# Shaping an antibody interface against Salmonella exodeoxyribonuclease VIII

A loop proline, with a phenylalanine, an alanine and an arginine from the antibody gathered around it, marks this site on exodeoxyribonuclease VIII from Salmonella enterica. Nearby lie hydrophobic side chains and a helical stretch rich in glutamate. The binder is an antibody Fv.

Target sequence: MDTEKTKSLDTGTAFHCRVLEPEEFSKRFIIAPEFNRRTSAGKEEEKTFLEECARTGITVLTAEEGRKIEFMYQSVMALTECIAGEVDQ

Starting design: VH: EVQLVQSGAEVKKPGSSVKVSCKASGGTFRIYAYSWVRQAPGQGLEWMGAIIPFFGTINYAQKFQGRVTITADESTSTAYMELSSLRSEDTAVYYCARRFSARSYIEYWGQGTLVTVSS VL: NFMLTQPHSVSESPGKTVTISCTRSSGNIGKMGVQWYQQRPGSAPTTVIYEDDKRPSGVPDRFSGSIDSSSNSASLTISGLKTEDEADYYCQSFDSKARSLVFGGGTKLTVL

This is the structural model for those sequences.
């Protein structure tokens, strides 16, 4: 099982959901914390969390994926505000 | 800023039920586990159960199975604990506590709700 | 399922160092990490140590936590003891199979 690749759903799909359907995003996706895979506690936390997500059909985004999605979202919102300001003049 | 604000103190008769609320602020309500922990006068902390709305999971301590009902209302960001068939030994302060569902430690505690069961 | 055992009480003088133990009955003490909570009279518990040895923001560095695998125990150590440290202290760990929090019985710290 490749937990990082399995959890790394198409970033574009998650991003579209974040922008277009924010309530649906909050129901379908969760941003996982970084787990310390070098410790027993971190491994057990990750295993338990991923099992629950798989059981419930929730898509896990890594912390890095979540940061990427948020960065892209903020970039689109900044560009949208710039375009809207020019048009309203 | 995260806050867990619980409902006020209650005085109940034996045999009745009590429902304590815990309104959460900060973060996305559904991704956290909301635990209920009670403390009888002069006694230690006793875990009663928890709900994780995101996973739809509810776990109860065996001691309370059948008497406790834990629920959550995502529209109001509020968790609830209802304890039925109250006895005098259920007199305690009832706390809600929050952890992120991916973690094993509590981050925040509510202020506590005193429930007194007396004739 | 496992139990966490703490001494009922400990006492020490201001300025000194106290250590409160927390022994796990079965399974490894470090399996899910150990938290420590401080509870002053009339107040809700507050976290002073999480994940064995980490301090939340605002907790003074005179509070420290450690794990001893050979005795299957965790310890909370408070150095430079102050009168405001007088409180009840609880260790806590997590039972991943039962998905439950497990608390120690609590230790009353008296600062003489």
């Amino acid at each position: 099982m490749d937990t990082e690749k399995t959890k790394s759903l198409d970033t574009g799909t998650a991003f579209h959901c974040r922008v277009l359907e924010p309530e649906e995003f909050s129901k379908r996706f969760i941003i996982a914390p970084e787990f310390n895979r070098r410790t027993s506690a971190g491994k057990e936390e990750e295993k338990t969390f991923l099992e629950e997500c798989a059981r419930t059909g929730i898509t896990v985004l890594t912390a890095e994926e979540g940061r990427k999605i948020e960065f892209m979202y903020q970039s689109v919102m900044a560009l949208t505000e710039c375009i809207a300001g020019e048009v309203d003049q | 800023e995260v806050q867990l604000v619980q409902s006020g103190a209650e005085v109940k008769k034996p045999g009745s039920s009590v429902k304590v609320s815990c309104k959460a602020s900060g973060g996305t309500f559904r991704i956290y586990a909301y635990s209920w922990v009670r403390q009888a006068p002069g006694q230690g902390l006793e875990w009663m159960g928890a709900i994780i709305p995101f996973f739809g999971t509810i776990n109860y301590a065996q001691k309370f199975q059948g008497r406790v009902t834990i629920t959550a209302d995502e529209s109001t960001s509020t968790a609830y604990m209802e304890l039925s068939s109250l006895r005098s030994e259920d007199t305690a302060v009832y706390y809600c506590a929050r952890r992120f569902s991916a973690r094993s430690y509590i981050e925040y505690w509510g202020q506590g709700t005193l429930v007194t069961v007396s004739s | 399922n496992f139990m966490l055992t703490q001494p009922h009480s400990v006492s020490e003088s201001p300025g000194k160092t106290v250590t409160i133990s927390c022994t796990r009955s079965s399974g490894n003490i470090g399996k899910m990490g150990v938290q420590w909570y401080q509870q002053r009279p009339g107040s809700a518990p507050t976290t002073v140590i999480y994940e064995d040895d980490k301090r939340p923001s605002g907790v003074p560095d005179r509070f420290s936590g450690s794990i001893d695998s050979s005795s299957n125990s965790a310890s909370l150590t408070i150095s430079g003891l102050k009168t405001e440290d007088e409180a009840d202290y609880y260790c806590q760990s997590f039972d991943s199979k039962a998905r439950s929090l497990v608390f120690g019985g609590g230790t009353k710290l008296t600062v003489l």

Antibody residues carry H: for the heavy chain or L: for the light chain and are numbered sequentially along each. Target residues, such as that proline, Pro33, have no prefix. All structures and binding effects described here are computed predictions, with no laboratory measurement behind them.

Each trial alters the parent, the best design so far, and is compared with it. Substitutions are carried forward only when the variant ranks higher.

## Trial 1: H:S104G

What happens when H:S104G removes a small polar side chain from CDR-H3?

Result: A predicted loss. In the parent, H:Ser104 hydrogen-bonds to Glu45 through both backbone and side chain, whereas the variant cannot be placed confidently on the target. Glycine's flexibility may loosen the loop that presents this backbone to the helix.

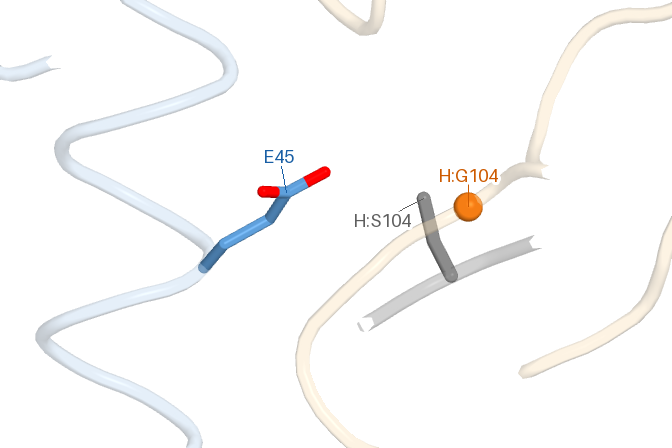
H:S104G beside Glu45, with the old side chain in gray, the new residue in orange and the target in blue. The close-ups each come from a single predicted structure, whose polar contacts are dashed; the text follows the consensus of the predictions, so the two can differ.

## Trial 2: L:G33M

How does the design respond to L:G33M, which adds a long side chain to CDR-L1?

Result: The substitution is predicted to diminish binding. L:Gly33 only grazes Ala41, and with methionine no reliable complex emerges. There may be too little room for it so near the target helix.

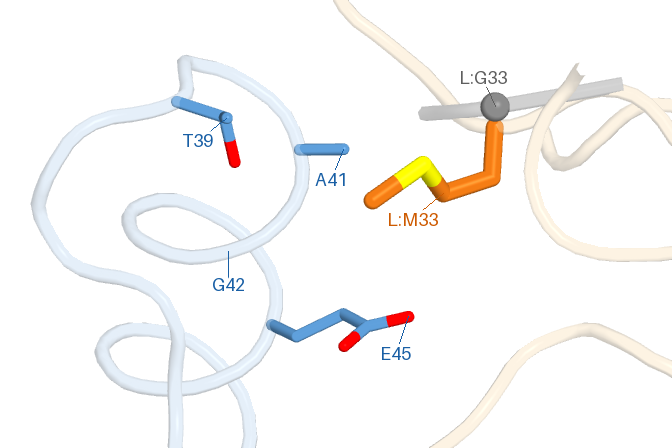
L:G33M laid onto the parent's pose, with Thr39, Ala41, Gly42 and Glu45.

## Trial 3: L:V34A

What follows from trimming the next CDR-L1 residue with L:V34A?

Result: This is predicted to be harmful. L:Val34 has no consistent contact with the target, yet the alanine variant's placement is uncertain. The contacts do not explain this, though valine may support the loop from within the antibody.

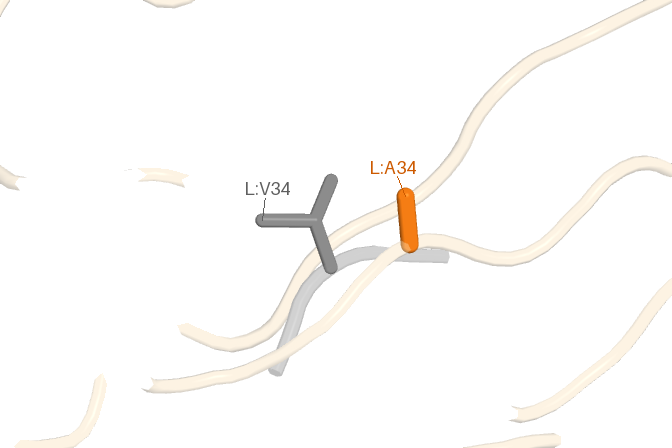
L:V34A, with no target residue near enough to be drawn.

## Trial 4: H:R103W

What does H:R103W do by trading a positive charge in CDR-H3 for a large aromatic group?

Result: A large predicted loss. H:Arg103 rests against Pro33, hydrogen-bonds to the Glu34 backbone and forms a salt bridge with Glu45. The variant has no dependable binding orientation. Tryptophan can stack on proline but cannot form a salt bridge, so it probably fails to link the target's loop and helix as arginine does.

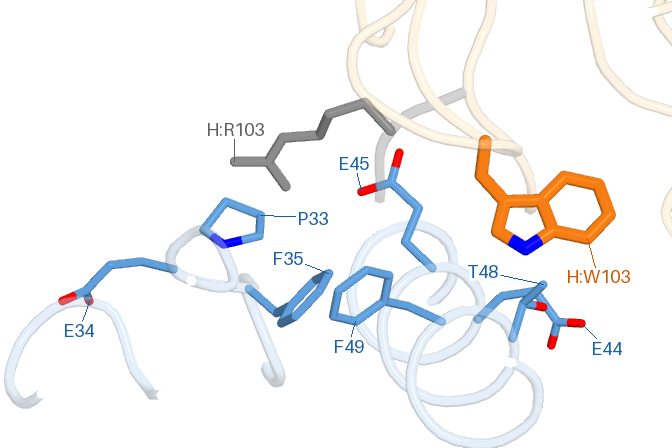
H:R103W laid onto the parent's pose, among target residues including Pro33, Glu34, Glu45 and Phe49.

## Trial 5: H:R30D

How does a charge reversal in CDR-H1, H:R30D, fare?

Result: It is predicted to diminish binding sharply. H:Arg30 lies against Lys27, while the aspartate variant finds no convincing fit. Charge alone would favor an acid beside lysine, so arginine's reach may matter more than that simple pairing.

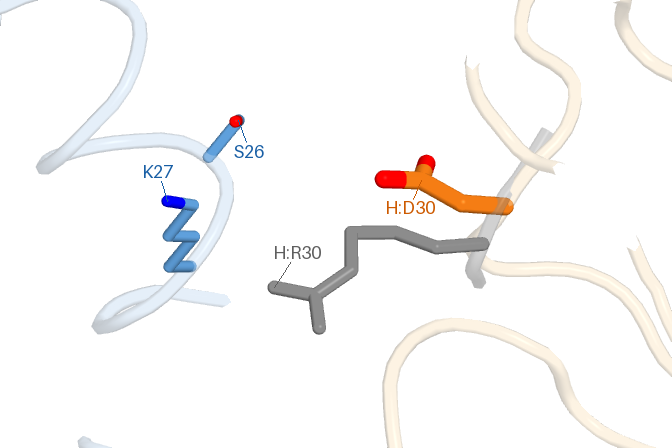
H:R30D laid onto the parent's pose, next to Ser26 and Lys27.

## Trial 6: H:F55D + H:F100I

What comes of replacing phenylalanines in both CDR-H2 and CDR-H3 with H:F55D + H:F100I?

Result: The pair is predicted to be very harmful. H:Phe55 nestles among Phe49, Glu52, Cys53, Thr56 and Ile58, and its backbone hydrogen-bonds to Arg55. H:Phe100 covers Ile30 and Pro33. Without these rings, no trustworthy complex is modelled. Aspartate seems ill suited to a largely nonpolar patch bordered by Glu52, but its share of the loss is not isolated.

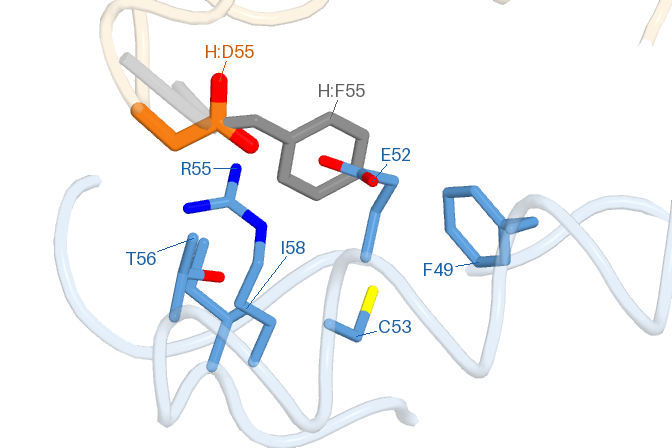
H:F55D laid onto the parent's pose, with Phe49, Glu52, Cys53, Arg55, Thr56 and Ile58.

## Trial 7: H:F100I

What does H:F100I do on its own?

Result: A large predicted loss. The parent's ring contacts with Ile30 and Pro33 give way to an uncertain placement of the whole antibody. Isoleucine is also hydrophobic, which suggests that this position depends on phenylalanine's reach or flat face.

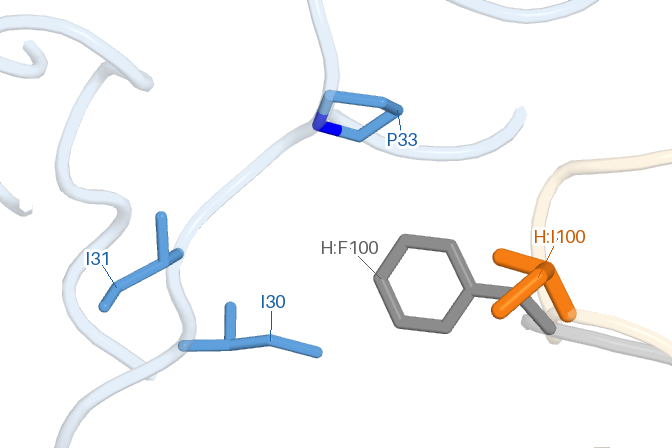
H:F100I laid onto the parent's pose, beside Ile30, Ile31 and Pro33.

## Trial 8: H:R30Y

How does an aromatic residue in CDR-H1 compare with arginine, in H:R30Y?

Result: Tyrosine is predicted to diminish binding. The parent's arginine leans on Lys27, but the variant is too uncertain to assign contacts. Bulk alone apparently cannot replace a flexible side chain with a positively charged tip.

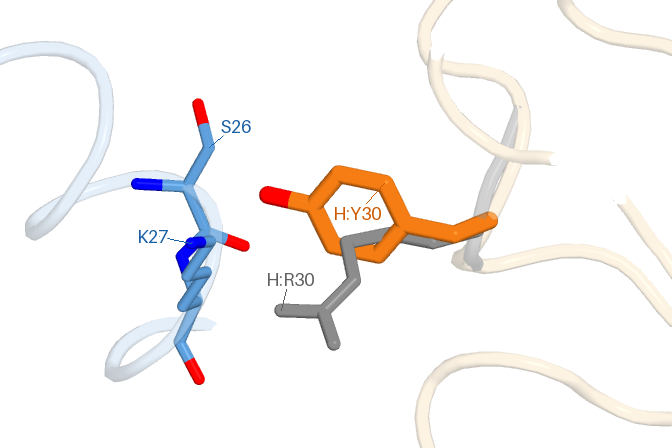
H:R30Y near Ser26 and Lys27.

## Trial 9: L:S96V

What is the effect of L:S96V, which makes a CDR-L3 position nonpolar?

Result: A predicted gain, and the variant becomes the parent. L:Ser96 both touches and hydrogen-bonds to Glu44, and valine keeps only the packing. An exposed hydrogen bond competes with water and may be worth little, while glutamate's carbon stem offers valine a nonpolar surface.

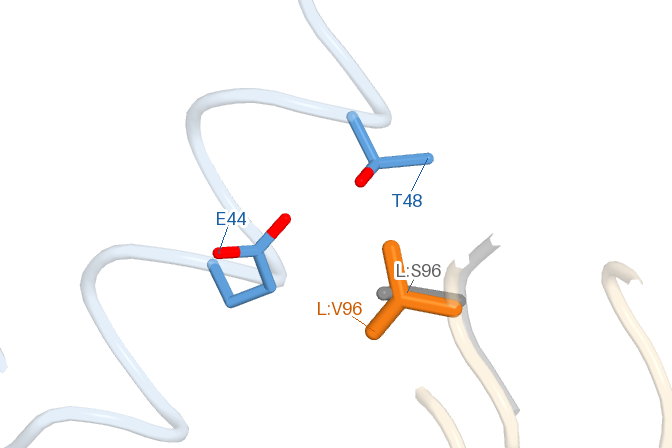
L:S96V with Glu44 and Thr48.

## Trial 10: H:A102Y

What happens when H:A102Y enlarges a small CDR-H3 residue?

Result: The substitution is predicted to be harmful. Tyrosine meets Pro33, Phe35 and Phe49, just as alanine does. Elsewhere, hydrogen bonds appear from H:Arg30 to the Ser26 backbone and from H:Thr57 to Glu52, but H:Phe100 loses its packing with Ile30, as does H:Arg103 with Pro33. The larger ring plausibly pushes its neighbors off the target, at a cost the new bonds do not repay.

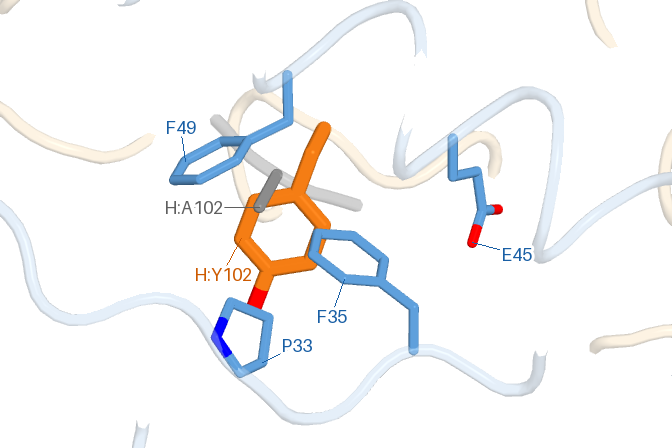
H:A102Y amid Pro33, Phe35, Glu45 and Phe49.

## Trial 11: H:F54I

How does H:F54I, from a ring to a branched side chain in CDR-H2, affect the design?

Result: It is predicted to boost binding and joins L:S96V in the parent. H:Phe54 touches Lys27, Ile30 and Ile58, whereas H:Ile54 keeps to the target's isoleucines. The more compact side chain may fit that hydrophobic patch better, even though it reaches less of the target.

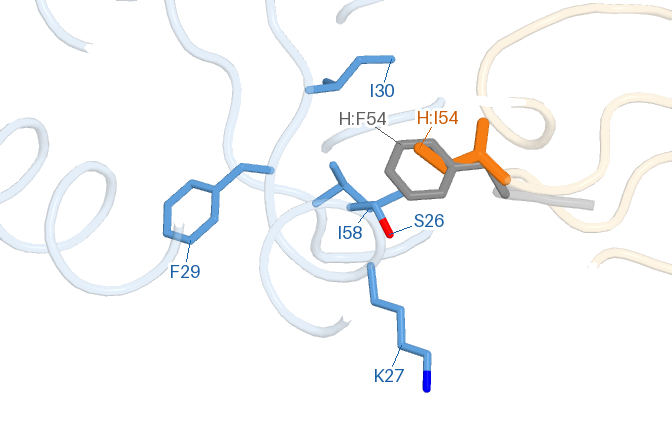
H:F54I with Ser26, Lys27, Phe29, Ile30 and Ile58.

## Trial 12: H:R30F + H:I31V

What do the adjacent CDR-H1 substitutions H:R30F + H:I31V do together?

Result: They bring a large predicted loss. In this parent, H:Arg30 lies along Ser26 and Lys27 and hydrogen-bonds to the Ser26 backbone, while H:Ile31 touches Ile30. The variant settles into no credible arrangement. Phenylalanine cannot donate that hydrogen bond and valine offers less packing surface, so either or both could be responsible.

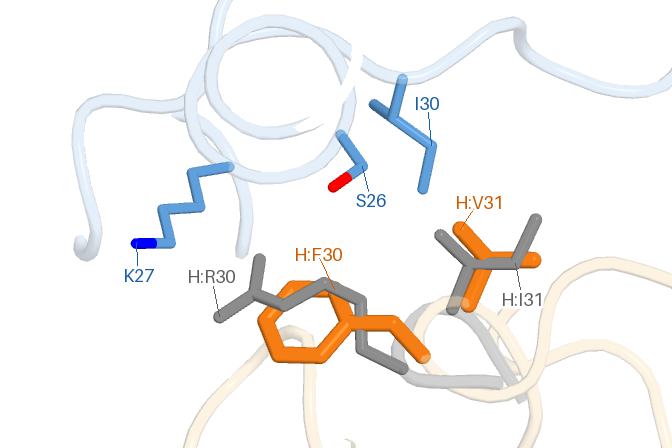
H:R30F + H:I31V laid onto the parent's pose, facing Ser26, Lys27 and Ile30.

## Trial 13: H:R30T + L:K31T

What if threonine replaces a basic residue in each chain's first CDR, as in H:R30T + L:K31T?

Result: The pair is predicted to diminish binding, and the antibody shifts on the target. H:Thr30 hydrogen-bonds to Glu70 in place of arginine's contacts with Ser26 and Lys27. The backbone bonds of L:Lys31 to Ser40 and Ala41 disappear, and L:Thr31 instead bonds backbone to backbone with Asn36 and touches Glu45. Losing positive charge may unsettle the fit on this acidic surface, but the two effects cannot be separated.

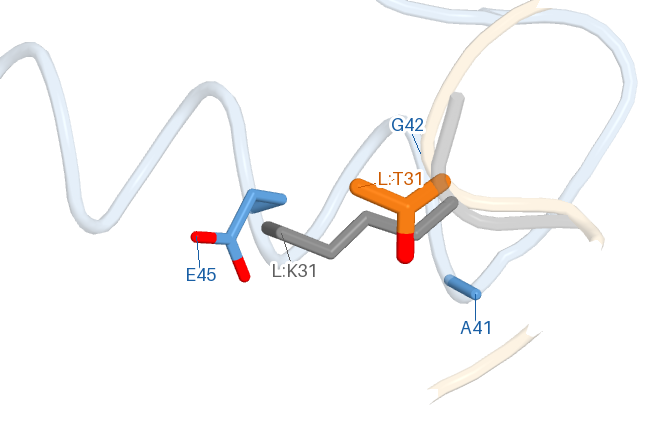
L:K31T with Ala41, Gly42 and Glu45, the parent laid onto the new pose.

## Trial 14: L:G30P

How does restricting the CDR-L1 backbone with L:G30P play out?

Result: It is predicted to be very harmful. L:Gly30 brushes Ser40, whereas proline, in a repositioned antibody, skims Glu23. A new hydrogen bond joins H:Tyr32 to Glu52. Since neither residue at L:30 makes much contact, the likelier cause is a loop shape that glycine allows and proline resists.

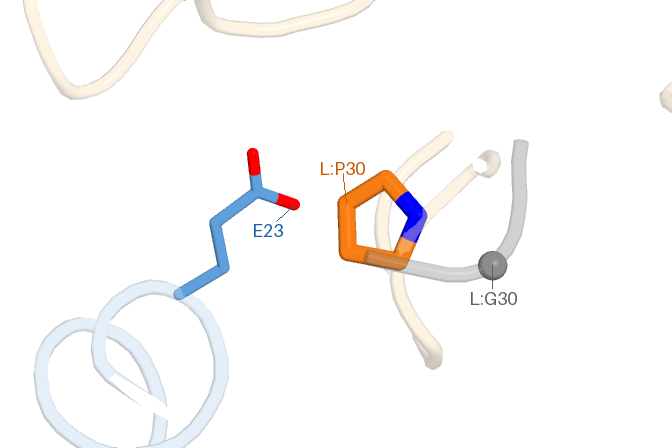
L:G30P near Glu23, the parent laid onto the new pose.

## Trial 15: H:S104T

What difference does the extra methyl group of H:S104T make in CDR-H3?

Result: It is predicted to be harmless but no real help, so the parent stays. Serine's hydrogen bonds to Glu45 vanish, and threonine makes no persistent target contact. The contacts leave the even outcome unexplained, although it suggests those bonds are not indispensable.

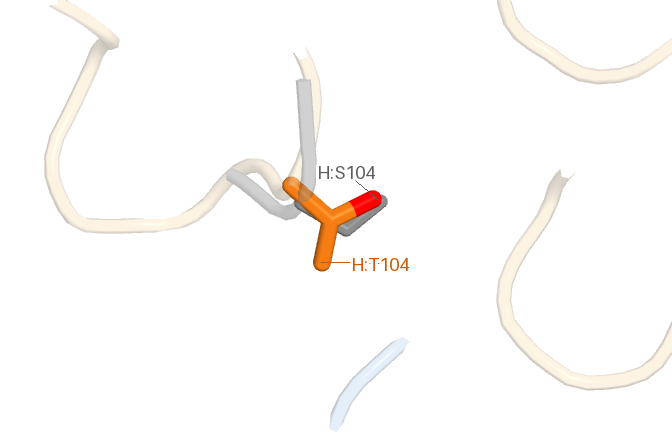
H:S104T, the parent laid onto the new pose, with no target residue close enough to draw.

## Trial 16: H:S104F + L:V96S

What happens when H:S104F + L:V96S puts a ring into CDR-H3 and returns serine to CDR-L3?

Result: A predicted gain, and both substitutions pass into the parent. H:Phe104 keeps the backbone hydrogen bond to Glu45 and trades serine's side-chain bond for packing across Glu44, Glu45 and Thr48. L:Val96 has only a glancing contact with Glu44 by this stage, and the restored serine has no lasting one. The ring's coverage of the helix is a plausible explanation, though neither substitution is tested alone on this parent.

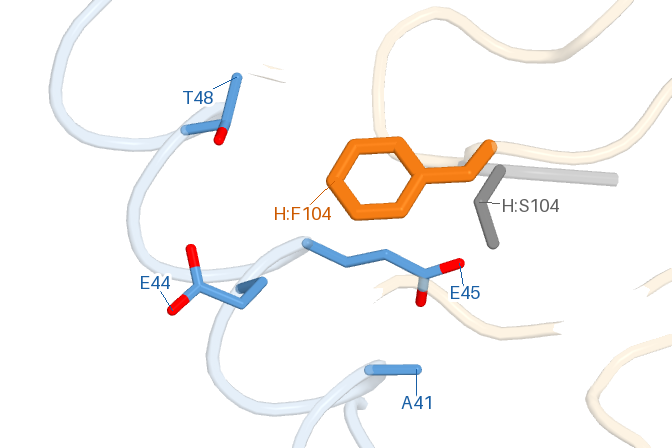
H:S104F against Ala41, Glu44, Glu45 and Thr48.

## Trial 17: H:T57Q + L:M32R

How do longer polar side chains in CDR-H2 and CDR-L1, H:T57Q + L:M32R, perform?

Result: Together they are predicted to diminish binding. H:Thr57 lightly touches Glu52 and Arg55, while glutamine holds no regular contact. L:Met32 rests on Glu44, but its replacement hydrogen-bonds to Ser26 as the antibody moves. Whichever substitution drives the shift, placing arginine near a glutamate does not guarantee a salt bridge.

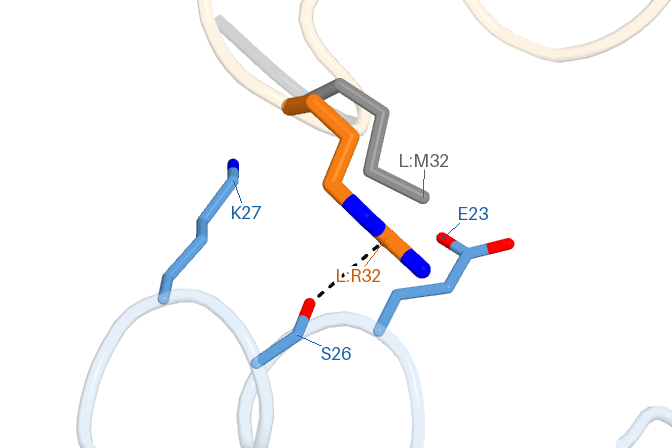
L:M32R with Glu23, Ser26 and Lys27, the parent laid onto the new pose.

## Trial 18: H:I54L + H:F104H

What results from H:I54L + H:F104H, which moves a branch point in CDR-H2 and puts a smaller, polar ring in CDR-H3?

Result: A predicted loss. H:Leu54 retains Ile58 but gives up Ile30. H:His104 keeps the backbone bond and packing with Glu45 but no longer covers Glu44 or Thr48. Thinner packing at either position could account for the outcome.

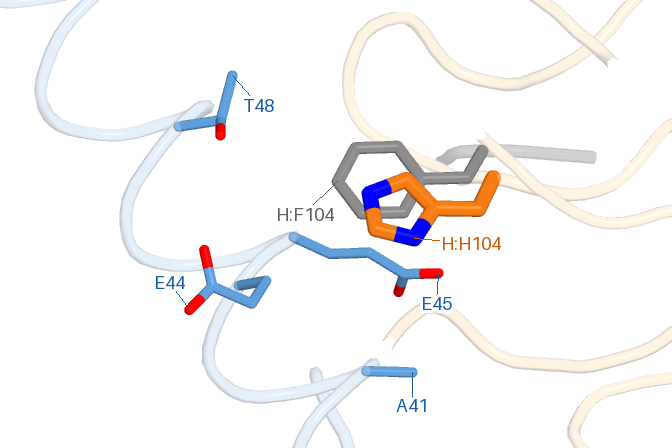
H:F104H beside Ala41, Glu44, Glu45 and Thr48.

## The final design

The best design is the variant from trial 16, which differs from the start by H:F54I + H:S104F. It shows a large predicted gain over the start, and its interface is modelled with moderate confidence.

Final design: VH: EVQLVQSGAEVKKPGSSVKVSCKASGGTFRIYAYSWVRQAPGQGLEWMGAIIPIFGTINYAQKFQGRVTITADESTSTAYMELSSLRSEDTAVYYCARRFSARFYIEYWGQGTLVTVSS VL: NFMLTQPHSVSESPGKTVTISCTRSSGNIGKMGVQWYQQRPGSAPTTVIYEDDKRPSGVPDRFSGSIDSSSNSASLTISGLKTEDEADYYCQSFDSKARSLVFGGGTKLTVL

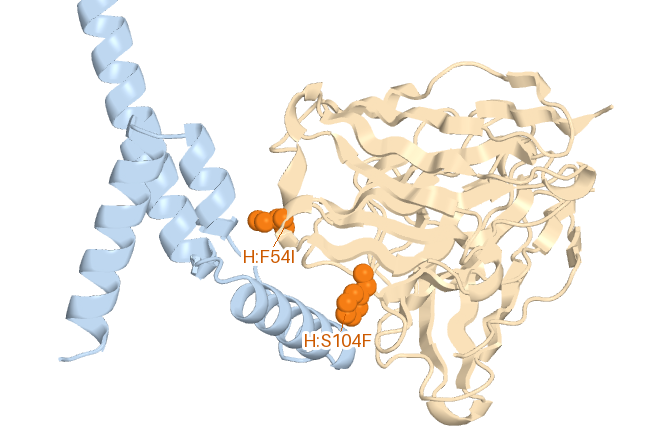
The whole final complex, with the target pale blue, the binder pale orange and the side chains that differ from the start as orange spheres.

## What this target wants from a binder

The predictions favor a CDR-H3 fitted closely around Pro33: an aromatic ring at H:100 over Ile30 and Pro33, a small residue at H:102 against Phe35 and Phe49, and arginine at H:103 joining the Glu34 backbone to Glu45. At H:104, the best design lays phenylalanine across Glu44, Glu45 and Thr48, suggesting that even an acidic helix offers useful packing surface.

In CDR-H2, they favor isoleucine at H:54 against Ile30 and Ile58, with phenylalanine retained at H:55 beside Phe49 and Cys53, although that position is never varied alone. Arginine at H:30, reaching the Ser26 backbone, outranks every variant that replaces it. The final light chain adds packing from L:Met32 on Glu44 and salt bridges from L:Lys31 to Glu44 and L:Arg99 to Glu52.

The predictions argue against bulk at H:102 or L:33, and against removing the ring at H:100 or the arginines at H:30 and H:103. They also disfavor substitutions likely to disturb loop shape, such as glycine at H:104, proline at L:30 and alanine at L:34.